Q: The target is a DUF2750 domain-containing protein: MTTANNTEQHDVILGLGAKKRLAFMFETTQQFKQVWILNDDDGCVMLTNEDDDCVPVWPTREFAQAWATGEWEGCTPKAIPTQDWINRWTPGLEDDDLLIAVFPTEDDDGTILFPDEFDTQLKMPKKKY

The starting nanobody, numbered sequentially rather than by an antibody scheme, is: EVQLVESGGGLVQPGGSLRLSCAASGFTFSSYYMSWVRQAPGKGLEWIGRITKRGKTKYNPSLESLVTISRDNSKNTLYLQMNSLRAEDTATYYCARRRERVYNFDDFGGLDVWGQGTTVTVSS

All structures and binding effects here are computed predictions, not experimental measurements.

How does the binder mutant Y33->F + R98->T fare?

A: It scores above the starting design and becomes the current lead. In CDR1, Y33 rests against target D96, while F33 keeps that contact and also reaches target L98. In CDR3, R98 only grazes target D96, and T98 has no consistent partner. Binder R50 and K56 lose their hydrogen bonds to the backbone of target D95. A ring without a hydroxyl may suit the nearby leucine, but either substitution could account for the gain.

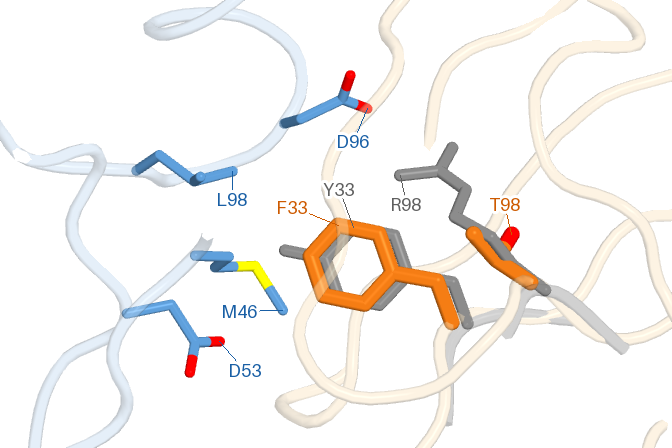
Y33->F + R98->T with target M46, D53, D96 and L98, showing old side chains in gray, new ones in orange and target residues in blue. These views use one predicted model apiece and draw its polar contacts as dashes; the text goes by what most predictions agree on, which may be fewer bonds.

Q: With those carried forward, what does F105->L do?

A: It is predicted to improve binding and joins the current lead. Leucine at this CDR3 position lies against target R88, W89 and G92, just as phenylalanine does, and binder Y103 gains contact with target W89. The smaller hydrophobic side chain may let the loop settle more closely against this helix.

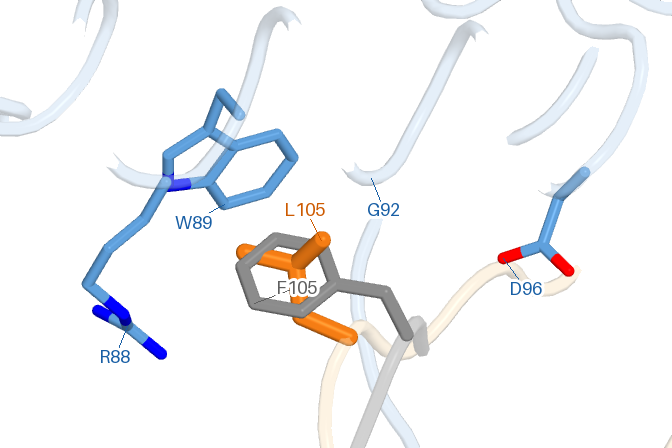
F105->L beside target R88, W89, G92 and D96.

Q: What about K56->R + G110->K?

A: This mutant scores below the current lead. In CDR2, K56 hydrogen-bonds to the backbone of target E94; R56 bonds to that of target D95 instead and forms a salt bridge with D97. In CDR3, K110 leans on target D42, which glycine hardly reaches. However, binder Y103 loses its packing against target C44 and V55, and binder N104 its packing against target G43. Those losses may outweigh the new contacts with acidic residues.

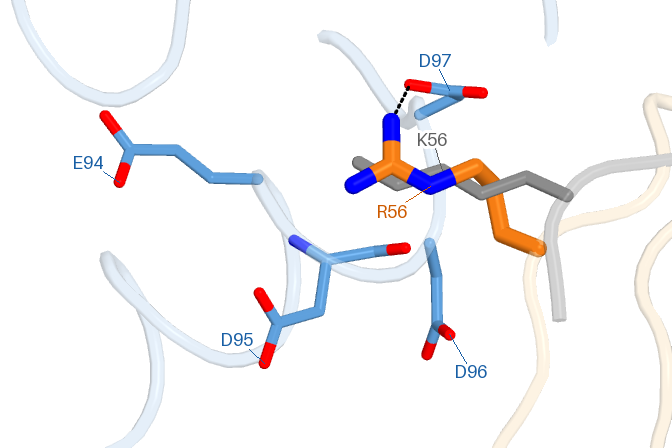
K56->R with target E94, D95, D96 and D97.

Q: And K56->N + Y103->L?

A: The pair is strongly disfavored by the calculation, and no reliable binding arrangement emerges. In the current lead, Y103 of CDR3 sits among target C44, M46, V55, W89, L93, D96 and L98, hydrogen-bonding to D96 and the G92 backbone. Leucine has neither its ring nor its hydroxyl, while N56 removes a positive charge beside target D95 and D97. Either loss could matter.

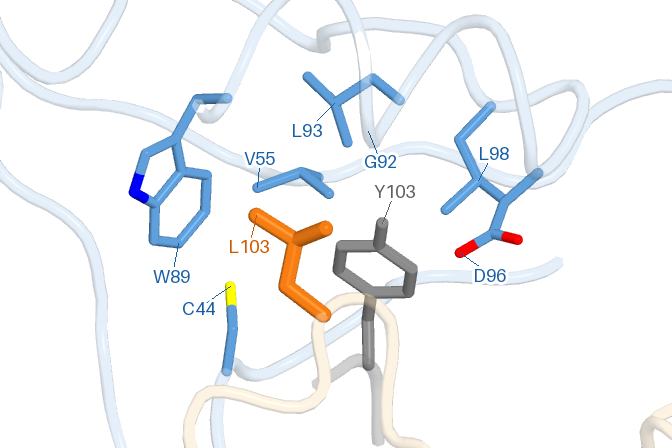
Y103->L among target C44, V55, W89, G92, L93, D96 and L98.

Q: How does K53->T do by itself?

A: It scores about level with the current lead, so lysine stays. Binder K53, in CDR2, forms a salt bridge with target D53, whereas threonine only brushes that residue. The salt bridge apparently adds little, perhaps because pairing the charges barely repays the cost of drawing them out of water.

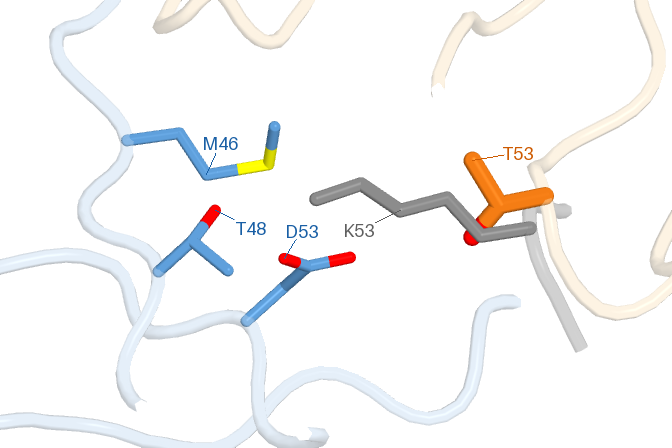
Binder K53->T near target M46, T48 and D53.

Q: What happens with R50->N + N104->Q?

A: This is predicted to impair binding severely. The mutant cannot be placed on the target with confidence, so only the old contacts offer clues. In CDR2, R50 makes a salt bridge with target D96, which neutral asparagine cannot form. In CDR3, N104 bonds to the backbone of target D42 and touches G43, where the longer glutamine might fit poorly.

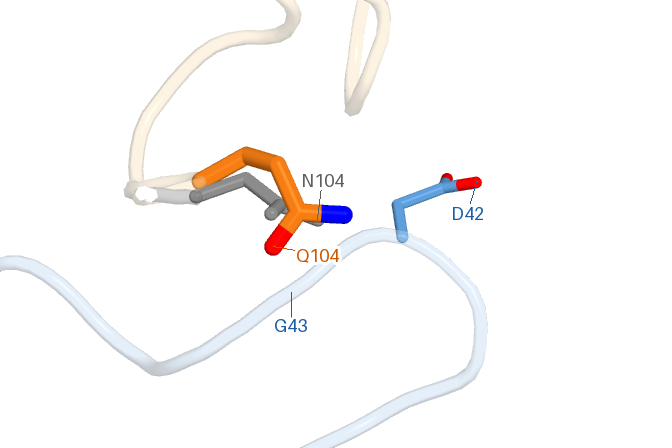
N104->Q next to target D42 and G43.

Q: What if the pair is R50->N + T52->V?

A: It is inferior by the score and is set aside. N50 gives up the salt bridge and scarcely meets target D96, while V52, also in CDR2, rests against D96 as threonine does. Binder K58 picks up a salt bridge to that aspartate, but binder K56, Y103 and N104 lose packing against target D97, C44 and G43, respectively. The replacement bridge seems insufficient to compensate.

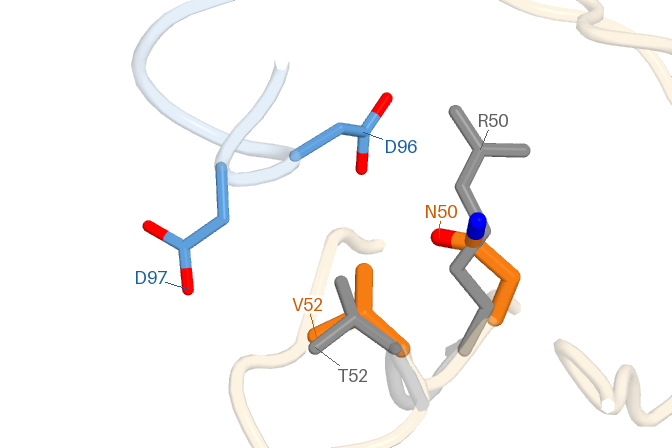
R50->N + T52->V with target D96 and D97.

Q: How does K56->R + Y103->F compare?

A: It scores far below the current lead. F103 retains the main-chain hydrogen bond to target C44 and much of the hydrophobic packing, but loses the hydrogen bonds to target G92 and D96 and the packing against C44 and V55. R56 exchanges the bond to target E94 for a salt bridge with D97. The missing tyrosine hydroxyl is a plausible cause, though this mutant does not isolate it.

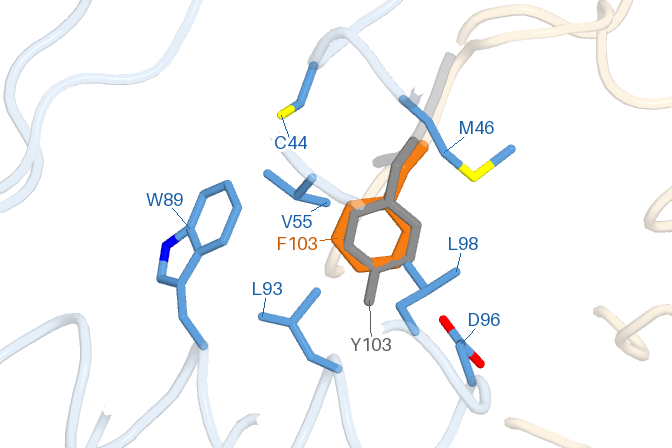
Y103->F among target C44, M46, V55, W89, L93, D96 and L98.

Q: What comes of R101->W + Y103->L?

A: The calculation heavily disfavors it, and the binder shifts position. In the current lead, R101 of CDR3 bonds to the backbone of target M46, pairs with E71 and lies against W72. W101 instead takes over the tyrosine's site, bonding to target C44 and D96 among M46, W89, L93 and L98. L103 moves to target R88 and W89, and binder R99 loses its salt bridge with target D42. Refilling the site from another position appears to pull the loop out of register.

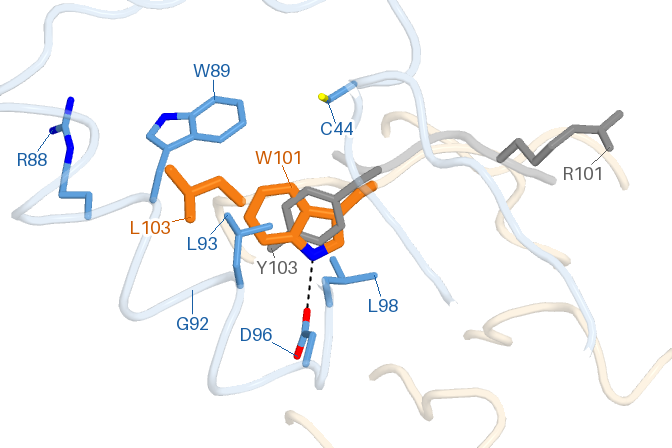
R101->W + Y103->L, with the old binder overlaid on the new pose, near target C44, R88, W89, G92, L93, D96 and L98.

Q: And V102->L + G110->N?

A: This mutant is far inferior by the score and yields no trustworthy complex. In CDR3, V102 fits against target D42 and G43, while G110 just skims D42. Both replacements are larger and might crowd the loop, but without a dependable structure that remains a guess.

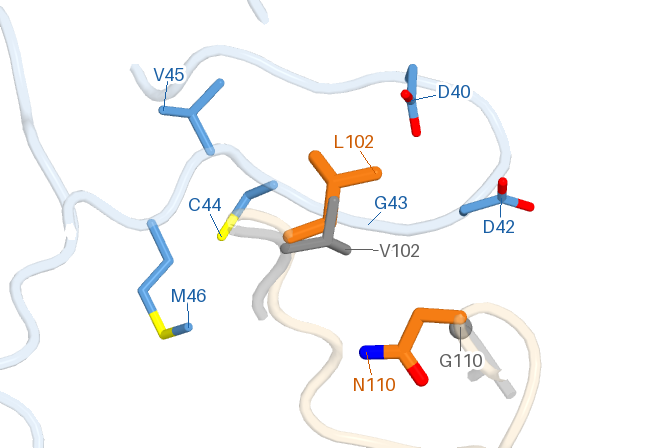
V102->L + G110->N with target D40, D42, G43, C44, V45 and M46.

Q: What is the result of K53->H + K56->R?

A: Predicted binding is essentially unchanged, and neither substitution is kept. Binder H53 replaces the salt bridge to target D53 with a hydrogen bond. R56 keeps the bond to the backbone of target E94 and adds one to that of D95, while binder R54 gains bonds to the backbones of target N49 and E50. The contacts do not explain why these additions bring no advantage.

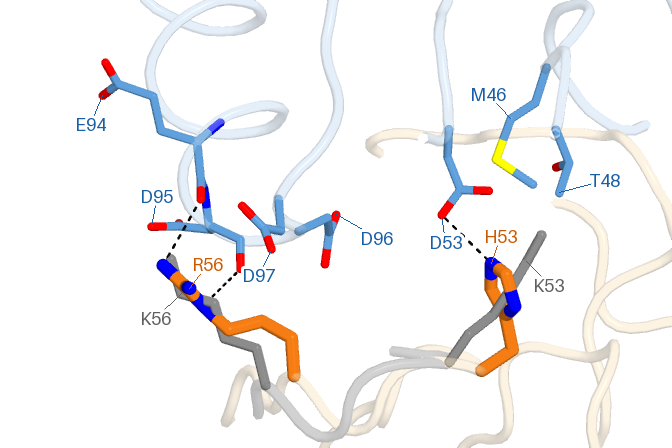
K53->H + K56->R with target M46, T48, D53 and E94 through D97.

Q: How about Y103->I alone?

A: It is predicted to impair binding sharply, leaving the binder's placement uncertain. Here the effect belongs to position 103 alone. Isoleucine is hydrophobic but short and branched, so it probably cannot fill the space between target M46, W89 and L98. Its side chain also cannot hydrogen-bond to target G92 or D96.

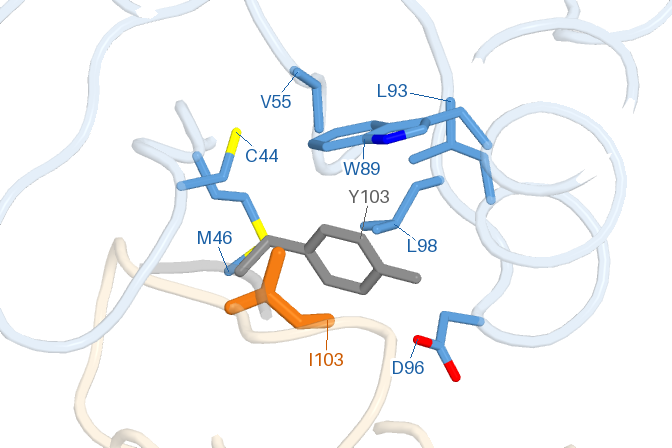
Y103->I among target C44, M46, V55, W89, L93, D96 and L98.

Q: And Y103->I + L105->H together?

A: That also scores far below the current lead, with no credible bound structure. Besides losing the tyrosine, it puts a more polar side chain where L105 meets target R88, W89 and G92. Histidine offers no rescue, but its own effect is unclear because Y103->I already fares so poorly.

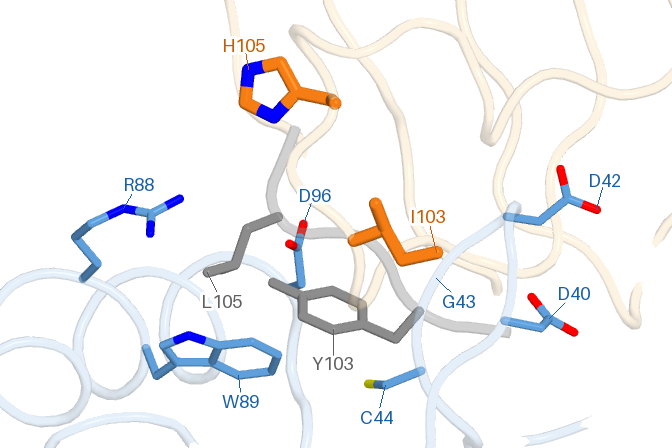
Y103->I + L105->H, overlaid on the earlier design's pose, with target D40, D42, G43, C44, R88, W89 and D96.

Q: What does Y103->N give?

A: A mutant strongly disfavored by the calculation, again without a well-defined complex. Asparagine can form hydrogen bonds, but it is probably too short to reach target G92 and D96 while the main chain pairs with target C44. It also offers little to the hydrophobic residues that surround the tyrosine ring.

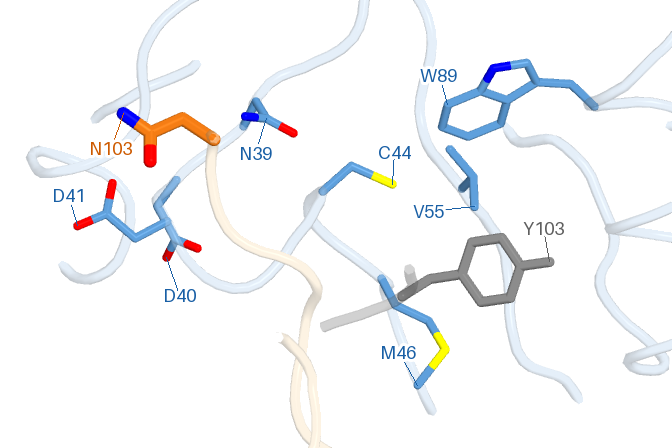
Y103->N, overlaid on the earlier design's pose, with target N39, D40, D41, C44, M46, V55 and W89.

Q: How does K53->R + N104->S fare?

A: It is superior by the score and becomes the current lead. Binder R53 preserves the salt bridge with target D53, adding contact with target T48 and a hydrogen bond to the N49 backbone. Binder R54 gains packing against target D51. S104 loses asparagine's bond to target D42 and only grazes D42 and G43. Arginine's longer reach may drive the gain, although serine could also help by easing the fit of CDR3.

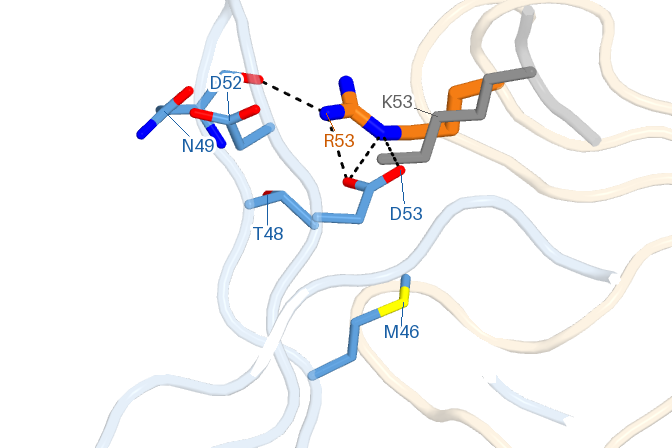
Binder K53->R with target M46, T48, N49, D52 and D53.

Q: From there, what about R101->N + D107->G?

A: The pair is favored by the calculation, and both substitutions enter the current lead. N101 gives up the salt bridge to target E71, but keeps the contact with target W72 and the main-chain pairing with M46, adding another hydrogen bond to that backbone. Neither residue at CDR3 position 107 steadily engages the target. Elsewhere, binder K58 gains a bond to the backbone of target G92, while binder K56 loses its bond to target E94 and binder R53 leaves target T48. The gain may reflect the new backbone bonding, or extra loop freedom from glycine.

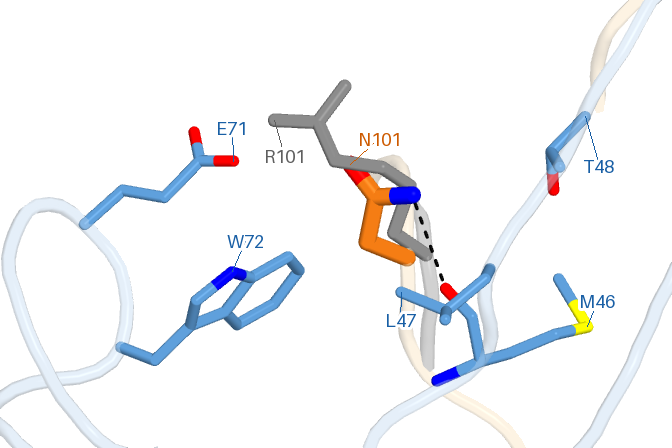
R101->N beside target M46, L47, T48, E71 and W72.

Q: What happens with Y103->F + L105->E?

A: It is predicted to impair binding greatly and is not kept. F103 remains in the hydrophobic site but again lacks the hydrogen bonds to target G92 and D96. E105 trades leucine's packing for a salt bridge with target R88 and a hydrogen bond to W89, and binder K58 loses its hold on target G92 and D96. Both mutants containing F103 fare very poorly, which points to the hydroxyl, though each carries another substitution.

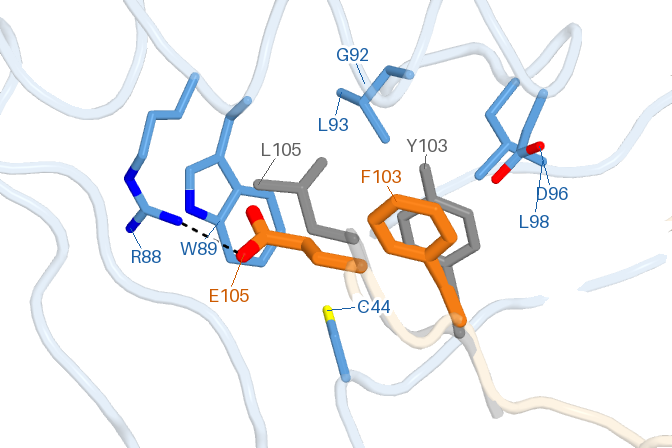
Y103->F + L105->E with target C44, R88, W89, G92, L93, D96 and L98.

Q: Which design stands highest overall?

A: The one carrying Y33->F + K53->R + R98->T + R101->N + N104->S + F105->L + D107->G. It scores far above the starting design, and its interface is predicted with confidence. Its sequence is: EVQLVESGGGLVQPGGSLRLSCAASGFTFSSYFMSWVRQAPGKGLEWIGRITRRGKTKYNPSLESLVTISRDNSKNTLYLQMNSLRAEDTATYYCARTRENVYSLDGFGGLDVWGQGTTVTVSS

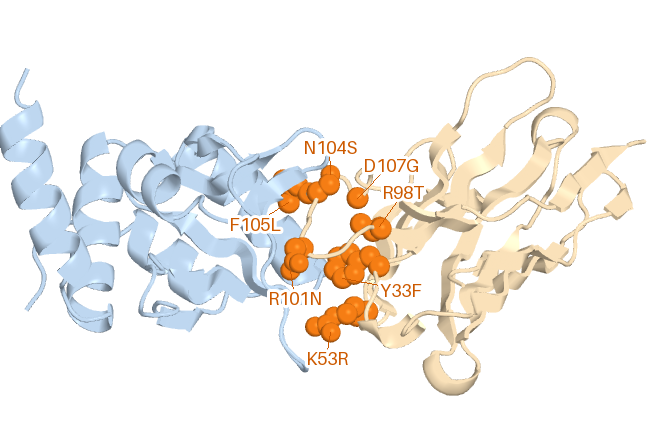
The whole final complex, with the target in pale blue, the binder in pale orange and side chains that differ from the start as orange spheres.

Q: What does this target want from a binder?

A: Above all, the predictions favor tyrosine at binder position 103. Its main chain pairs with the target strand at C44, its ring lies among target M46, V55, W89, L93 and L98, and its hydroxyl can bond to target G92 and D96. Nearby, they favor modestly sized binder residues: N101 along the backbone of target M46, V102 against target D42 and G43, and hydrophobic L105 against the target helix at R88 and W89. Binder F33 adds packing, which in the final complex is against target M46 and D53.

Around this core, the favored design meets acidic patches with positive charges. Binder R50 and K58 pair with target D96, binder K56 with target D97, binder R99 with target D40 and D42, and binder R53 with target D53. Not every salt bridge appears necessary, since binder position 53 tolerates threonine and the final design does without the bridge to target E71.

The predictions argue against replacing Y103, whether with an aliphatic, a small polar or a plain aromatic side chain. With less certainty, because the substitutions come in pairs, they also disfavor removing R50, enlarging binder residues 102, 104 or 110, and making 105 polar. New contacts at the edge seem worth little if they loosen the tyrosine's fit.